# Designing an antibody Fv against a DRBM domain-containing protein

The target was a DRBM domain-containing protein from Marasmiineae, possibly a single domain of it.

Target sequence: MPANNANNVGTSGLNNYLQGKNRLDAVSWVESRSGPPNDPTWTMTCKIDGEVRGIGTGSQKHVAKDAAANQVLAYLKG

Starting Fv, with each chain numbered sequentially: VH: QVQLVQSGAEVKKPGASVKLSCKASGYTSSDYIMNWVRQAPGQGLEWIGRIIIIRGTASYAQKFQGRATLTADESTSTAYMELSSLRSEDTAVYFCARAELGAEFNPFDYWGQGTLVTVSS VL: DIQMTQSPSSLSASVGDRVTITCRASQSIIPFLNWYQQKPGKAPKLLIYAASRLQSGVPSRFSGSGSGTDFTLTISSLQPEDFATYYCQQDLGTPYTFGQGTKVEIK

Predicted starting complex, target first:
């Protein structure tokens, strides 16, 4: 069972929010890698209806994805 | 073999409005974004805005907010762009350009032939 | 707004030449960079999307590369039908913006 605030943040929080609005079909993701081959940086970009609304980076894909999702949540809830 | 066919050339006076159409055919998917881009004579390309056809929702470059109105009729596969309060600097070729809505990337993969709008006294 | 700067603004080259056009963004946009070809009196045509992905039906002599803010369109062996103006375009953020164009003339 996730912590109380896990359902309000990150990728899970974004999916829950959009599912509650019946808008899961609006989200899409772009992943990319950069930096040296032995120390890559992952970038996850979240689009809502084809427009970029969140960009996250990290050494692990899921960290980058959660960061991007938090930016999108801030945009949607703002 | 998606095709976008645009309405014919328009000649307008300053202060008038123009409404252009862009009819799409040959679809492999009905979920798409229609972009509008203009090109003044001898100049580069300028994005005006876009509309999500199935939702009817539009967004605009700030420069055109309040003057441009994008609409769509899904039943006829036609997108429309209306530009009001025309000025001579609005003289341009106006293109519609499609992007797939649900794709990972949304480049403008098909373009209409363009409609010349001339605004002169 | 994200500004896109192309260079050169024009060039002349011979059939068979390798041609390189550059595009610089005012901020990092990778991989959200597209290239279009426009012939006189015609609509633009998509060549490259996502910085380096070749659009279906585009000849393999066209390629794209770049990272961060600096992007390149390369034509490995210029053909007579490649006379055109080429535009880069970012689609990271609205308003989507284009470079000012590069006119390629065949000698």
């Amino acid at each position: 069972m996730p912590a109380n605030n896990a359902n309000n943040v990150g990728t899970s929080g974004l999916n829950n929010y959009l599912q509650g609005k019946n808008r899961l079909d609006a989200v899409s993701w772009v992943e990319s890698r950069s930096g040296p081959p032995n120390d890559p940086t992952w970038t996850m970009t979240c689009k809502i209806d084809g427009e970029v609304r969140g960009i996250g980076t990290g050494s692990q894909k899921h960290v980058a994805k959660d960061a991007a999702a938090n930016q999108v949540l801030a945009y949607l809830k703002g | 073999q998606v095709q976008l066919v645009q309405s014919g050339a328009e000649v307008k006076k300053p202060g008038a409005s123009v409404k252009l159409s862009c009819k799409a055919s040959g679809y492999t998917s009905s979920d798409y974004i229609m972009n509008w881009v203009r090109q003044a004579p001898g100049q580069g390309l300028e994005w005006i805005g876009r509309i999500i056809i199935i939702r009817g929702t539009a967004s605009y470059a700030q420069k055109f907010q309040g003057r441009a109105t994008l609409t769509a009729d899904e039943s006829t596969s036609t997108a429309y762009m209306e530009l009001s309060s025309l000025r001579s600097e609005d003289t341009a070729v106006y293109f519609c350009a499609r992007a797939e809505l649900g794709a990972e990337f949304n480049p403008f993969d098909y373009w209409g032939q363009g409609t010349l709008v001339t605004v002169s006294s | 707004d994200i500004q896109m700067t192309q260079s050169p603004s024009s060039l002349s080259a011979s059939v068979g030449d390798r041609v390189t056009i550059t595009c610089r963004a005012s901020q990092s946009i990778i991989p959200f960079l597209n290239w279009y070809q426009q012939k006189p009196g015609k609509a633009p045509k998509l060549l490259i999307y996502a910085a380096s992905r070749l659009q279906s039906g585009v000849p393999s002599r066209f390629s794209g590369s770049g990272s961060g803010t600096d992007f390149t369109l390369t034509i490995s062996s210029l053909q007579p039908e490649d006379f055109a103006t080429y535009y880069c375009q970012q689609d990271l953020g609205t308003p989507y913006t284009f470079g000012q164009g590069t006119k390629v003339e065949i000698k």

All structures and binding outcomes here were predicted by computer, and none was measured.

## The target's strands around V30 and K47

The first variant replaced E with D at heavy position 104, in CDR-H3, where the backbone hydrogen-bonded to target K47. Bearing this replacement, the binder was predicted to bind about as strongly as before, and the starting design was retained. D104 made the same bond, which probably did not depend on side-chain length.

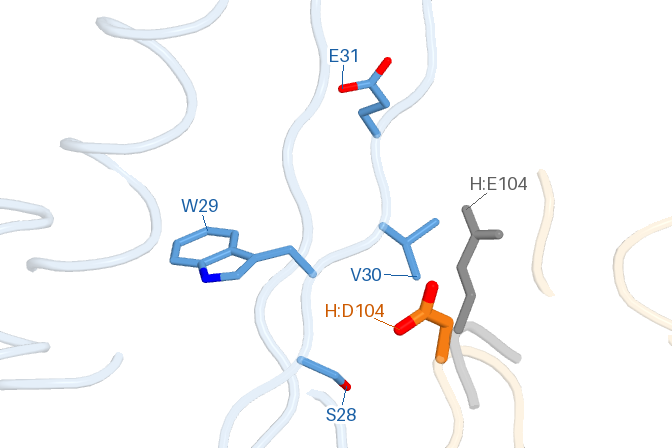
Heavy E to D at position 104, with the old side chain gray, the new one orange, and target S28, W29, V30 and E31 blue. Only one of the repeated predictions is pictured each time, with dashes for its possible hydrogen bonds; some don't hold up in repeat predictions, and the text doesn't count them.

In CDR-L1 came F to Y at light position 32, whose ring lay against target V30, T45, K47 and V52. The predicted verdict on binding was unfavorable. Y32 lost V30 but kept the other contacts, suggesting that an added hydroxyl fitted poorly on this largely nonpolar patch.

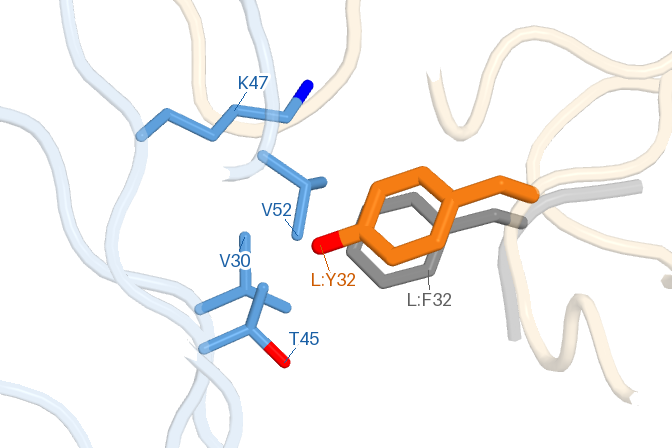
Light F to Y at position 32, with target V30, T45, K47 and V52.

Another variant tried E to W at heavy position 104, the site of the backbone bond to target K47. Predicted binding was greatly diminished. No reliable binding arrangement emerged, perhaps because a large ring could not stand in for a polar acid.

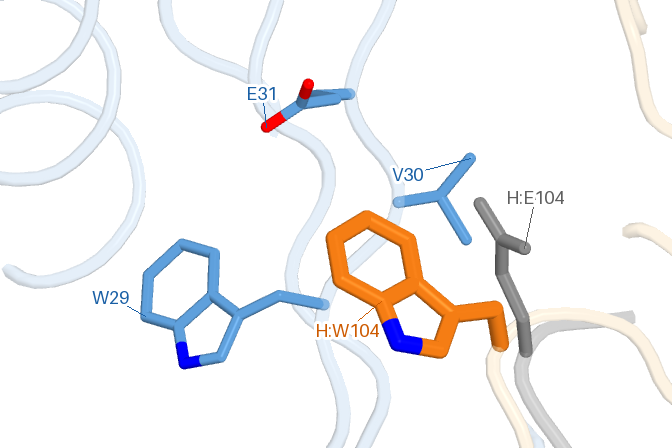
Heavy E to W at position 104, with target W29, V30 and E31.

## The D49 loop and the nearby helix

In CDR-H2, R to L at heavy position 55 replaced a residue that lay against target D49 and formed a salt bridge with it, close to the like charge of target R23. I read the prediction as a large loss for binding. The binder could not be placed with confidence, so the salt bridge probably mattered more than any repulsion from R23.

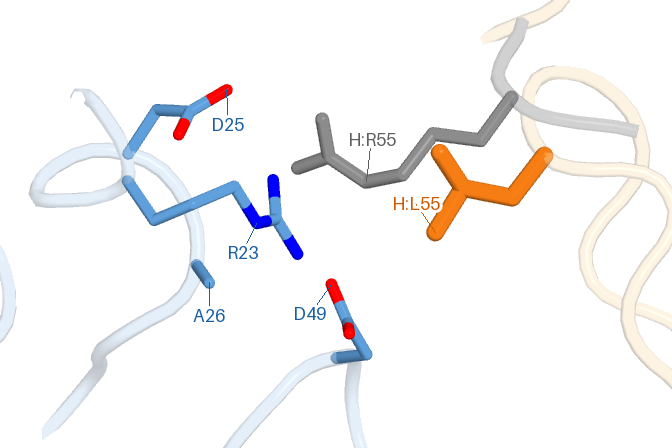
Heavy R to L at position 55, with target R23, D25, A26 and D49.

The next variant combined R to Y at heavy position 55, the partner of target D49, with N to H at heavy position 106, which hydrogen-bonded to target K47. With both replacements, the binder was expected to bind far less strongly. Its placement was uncertain. Losing the salt bridge could have been enough, but the effects could not be separated.

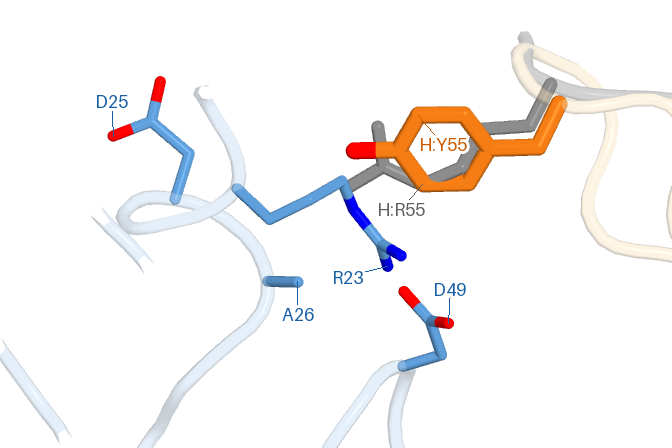
Heavy R to Y at position 55, with target R23, D25, A26 and D49.

## The binder loops flanking V30 and D49

In CDR-L1, P to I at light position 31 replaced a proline resting on target V30. The computed verdict was strongly favorable, and this became the best design so far. I31 only grazed V30, so direct contact did not explain the gain. Proline restricts the backbone, and removing it may have let the loop settle differently.

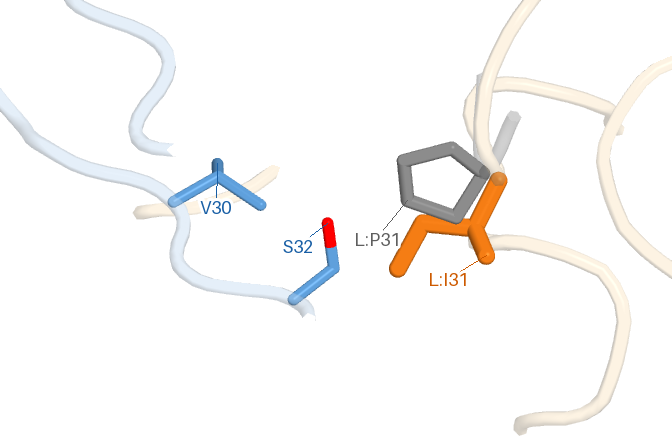
Light P to I at position 31, with target V30 and S32.

Working from that design, I to F at heavy position 52 altered a side chain lying against target D49. Modelled binding fell sharply. No dependable complex was found, possibly because the rigid ring crowded the D49 loop.

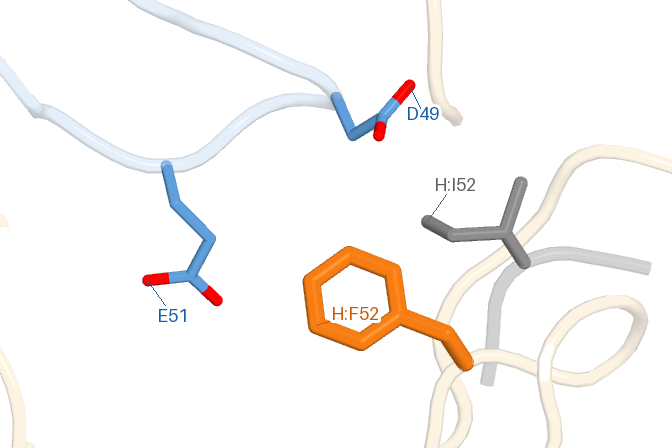
Heavy I to F at position 52, with target D49 and E51.

Next was E to I at heavy position 104, again at the backbone bond to target K47. By the prediction, this was a major loss for binding. I104 kept that bond and packed against V30, but heavy R50 lost its hydrogen bond to the D49 backbone and heavy N106 left target G50. With D tolerated and both W and I disfavored, the position seemed to prefer a polar, perhaps acidic, side chain.

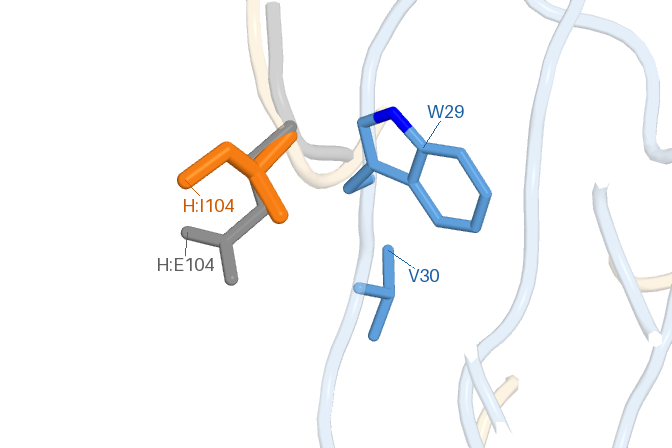
Heavy E to I at position 104, with target W29 and V30.

## Around target G50 and E51

R to K at heavy position 50 changed a residue that hydrogen-bonded to the target D49 backbone, lay against E51 and formed a salt bridge with it. Bearing the lysine, the binder was predicted to bind with about the same strength, and the replacement was not kept. K50 retained only the salt bridge, suggesting that positive charge was the useful feature.

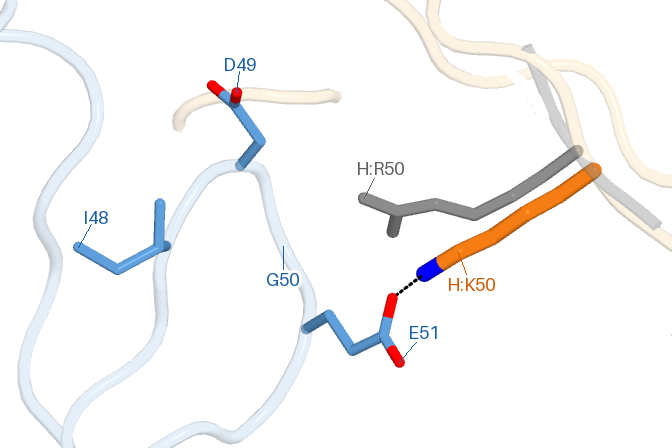
Heavy R to K at position 50, with target I48, D49, G50 and E51.

In CDR-L3, Y to W at light position 96 enlarged a ring that only brushed target G50 and E51. The modelled verdict was neutral, and Y stayed. W96 packed against E51, while heavy R50 lost its bond to the D49 backbone and heavy N106 lost G50. Gains and losses may have cancelled. The same losses had accompanied heavy I104, so they alone were unlikely to explain that result.

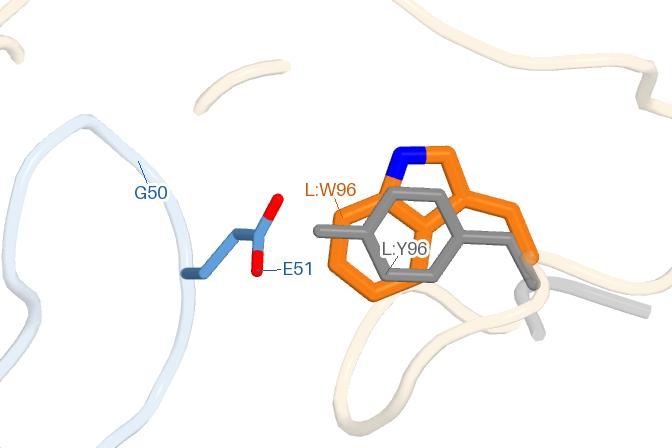
Light Y to W at position 96, with target G50 and E51.

## The strand surface and its margins

A further variant paired A to S at heavy position 103, which just reached target S28, with R to T at light position 53, which had no lasting target contact. Predicted binding was essentially preserved, and neither was adopted. Both new residues stayed peripheral, which probably explained the indifference, although heavy N106 lost contact with target G50.

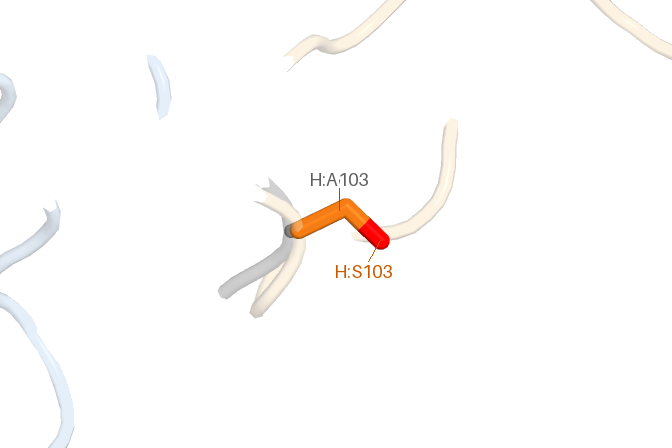
Heavy A to S at position 103, with no target residue near enough to draw.

I to V at heavy position 52, against target D49, then came with F to M at light position 32, which now covered target V30, T45 and K47. I take the computed result as a large loss for binding. The model could not settle on a complex. Flexible methionine may have been a poor substitute for a flat ring, though neither replacement was tested alone.

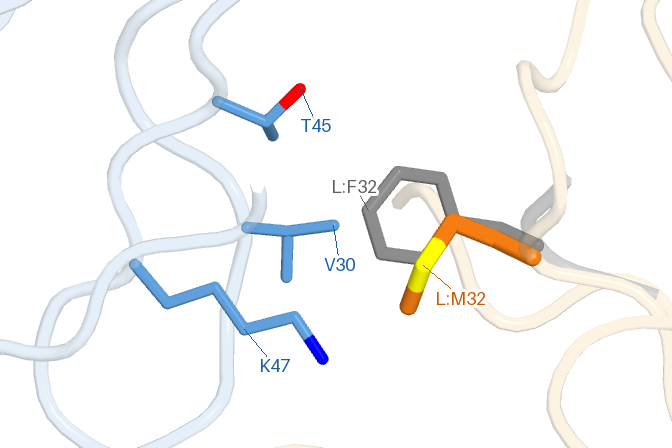
Light F to M at position 32, laid onto the earlier design's pose, with target V30, T45 and K47.

F to P at light position 32 removed the same ring from target V30, T45 and K47. With proline there, the binder was expected to bind much less strongly. No trustworthy placement was found. Proline offers less surface and constrains the loop, and the variants at this position together suggested a close fit to phenylalanine.

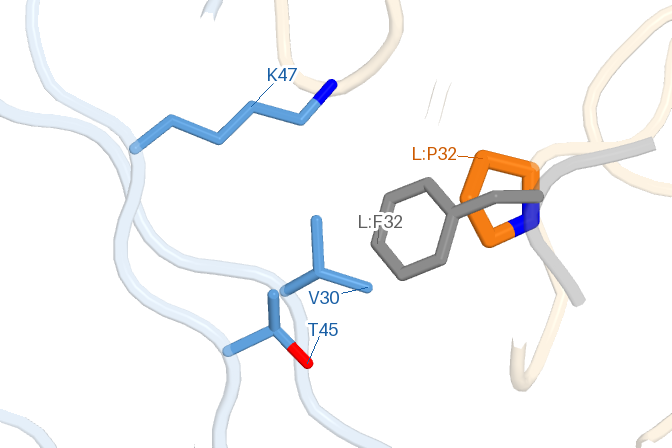
Light F to P at position 32, laid onto the earlier design's pose, with target V30, T45 and K47.

In CDR-H3, F to L at heavy position 105 changed another ring resting on target V30. The predicted verdict was favorable, making this the best design so far. L105 still packed against V30, light I30 gained contact with target T43, and heavy N106 lost G50. The smaller hydrophobic side chain may have let the light chain sit closer to the strands.

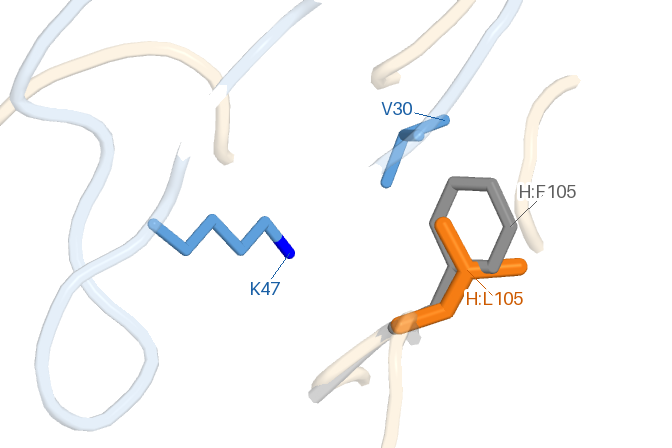
Heavy F to L at position 105, with target V30 and K47.

On that background, I to A at light position 30 shortened a side chain touching target T43 and I55. Computed binding was greatly weakened. A30 made no persistent contact, and although light F32 regained target V52, this apparently could not replace the lost hydrophobic packing.

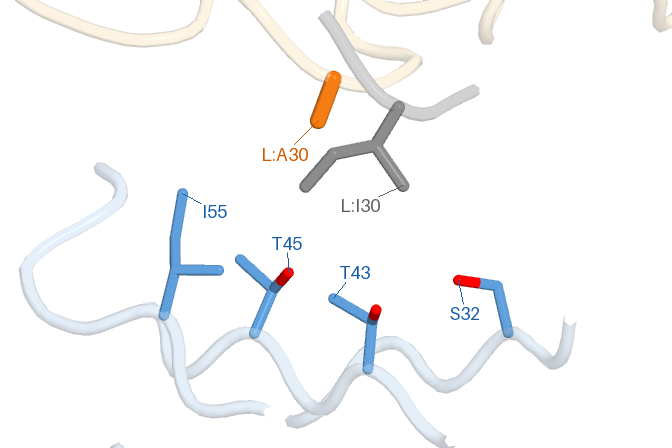
Light I to A at position 30, with target S32, T43, T45 and I55.

## The heavy-chain loops near D49, D25 and S28

I to V at heavy position 52, against target D49, was combined with G to Y at heavy position 102, which had no stable target contact. As I see the prediction, the pair was a gain for binding, and it became the best design so far. V52 still touched D49, Y102 packed against and hydrogen-bonded to D25 in the target's helix, and heavy R50 gained a bond to the target G50 backbone. The tyrosine's added reach was a plausible cause, but it was not isolated. That valine was accepted here also pointed to light M32 as the likelier problem in the earlier pair.

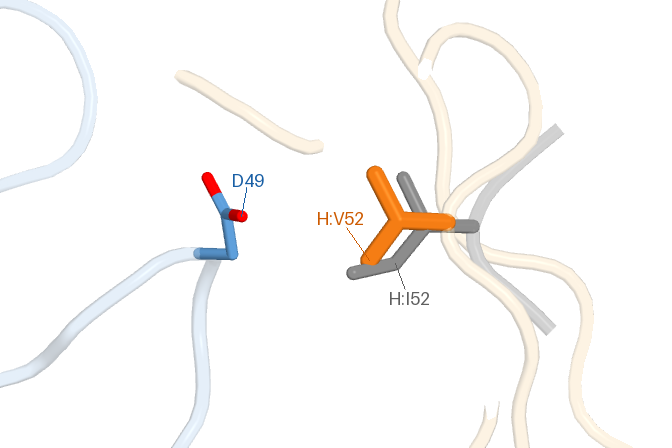
Heavy I to V at position 52, with target D49.

A to T at heavy position 103 revisited the residue at the fringe of target S28. Bearing threonine, the binder was predicted to bind about equally well, so A was retained. T103 still only skimmed S28, and heavy E104 lost a contact with target V30. The position seemed too peripheral for a small polar group to matter.

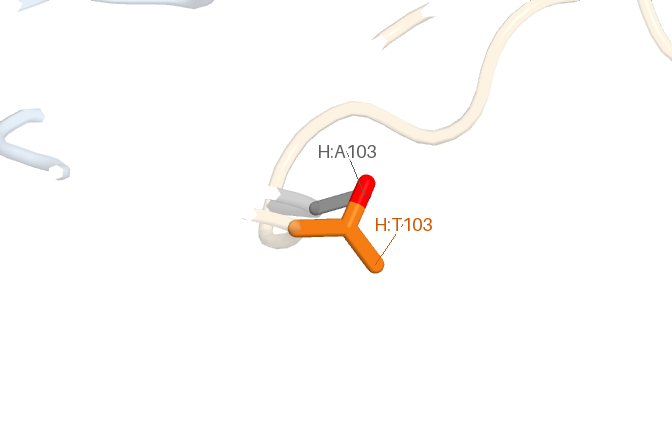
Heavy A to T at position 103, with no target residue near enough to draw.

## What this target wants from a binder

The best design overall carried P to I at light position 31, and I to V at position 52, G to Y at position 102 and F to L at position 105 of the heavy chain. It was predicted to bind far better than the starting design, with a confidently modelled interface.

Final Fv: VH: QVQLVQSGAEVKKPGASVKLSCKASGYTSSDYIMNWVRQAPGQGLEWIGRIVIIRGTASYAQKFQGRATLTADESTSTAYMELSSLRSEDTAVYFCARAELYAELNPFDYWGQGTLVTVSS VL: DIQMTQSPSSLSASVGDRVTITCRASQSIIIFLNWYQQKPGKAPKLLIYAASRLQSGVPSRFSGSGSGTDFTLTISSLQPEDFATYYCQQDLGTPYTFGQGTKVEIK

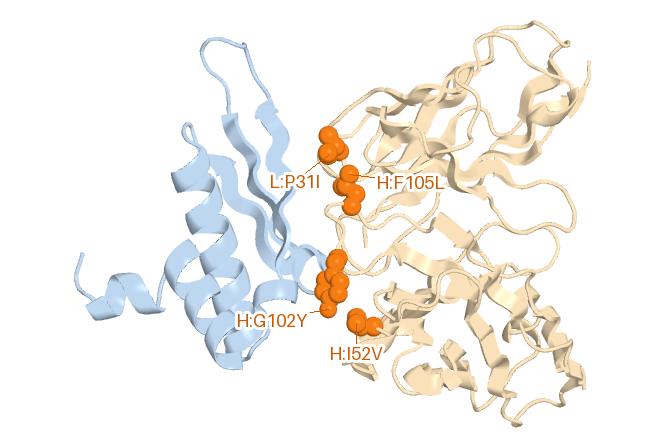
The final complex, with the target pale blue, the binder pale orange and the side chains that differ from the start as orange spheres.

On the strand surface formed by target V30, T45, K47, V52 and I55, the predictions favored well-fitted hydrophobic side chains: F at light 32, I rather than A at light 30, and L rather than F at heavy 105. Light L92 also packed there, though it was never varied. They strongly favored I over P at light 31, despite little direct contact.

Around acidic target D49 and E51, they favored R at heavy 55 and a compact branched residue at heavy 52, and accepted R or K at heavy 50. Heavy E104 and N106 hydrogen-bonded to target K47, with E or D acceptable at 104. Heavy Y102, favored together with V52, extended the interface to target D25.

The predictions argued against removing the charge at heavy 55, putting F at heavy 52, making heavy 104 hydrophobic, or replacing light F32, even with tyrosine. The modest replacements tried at heavy 103 and light 53 and 96 made little predicted difference.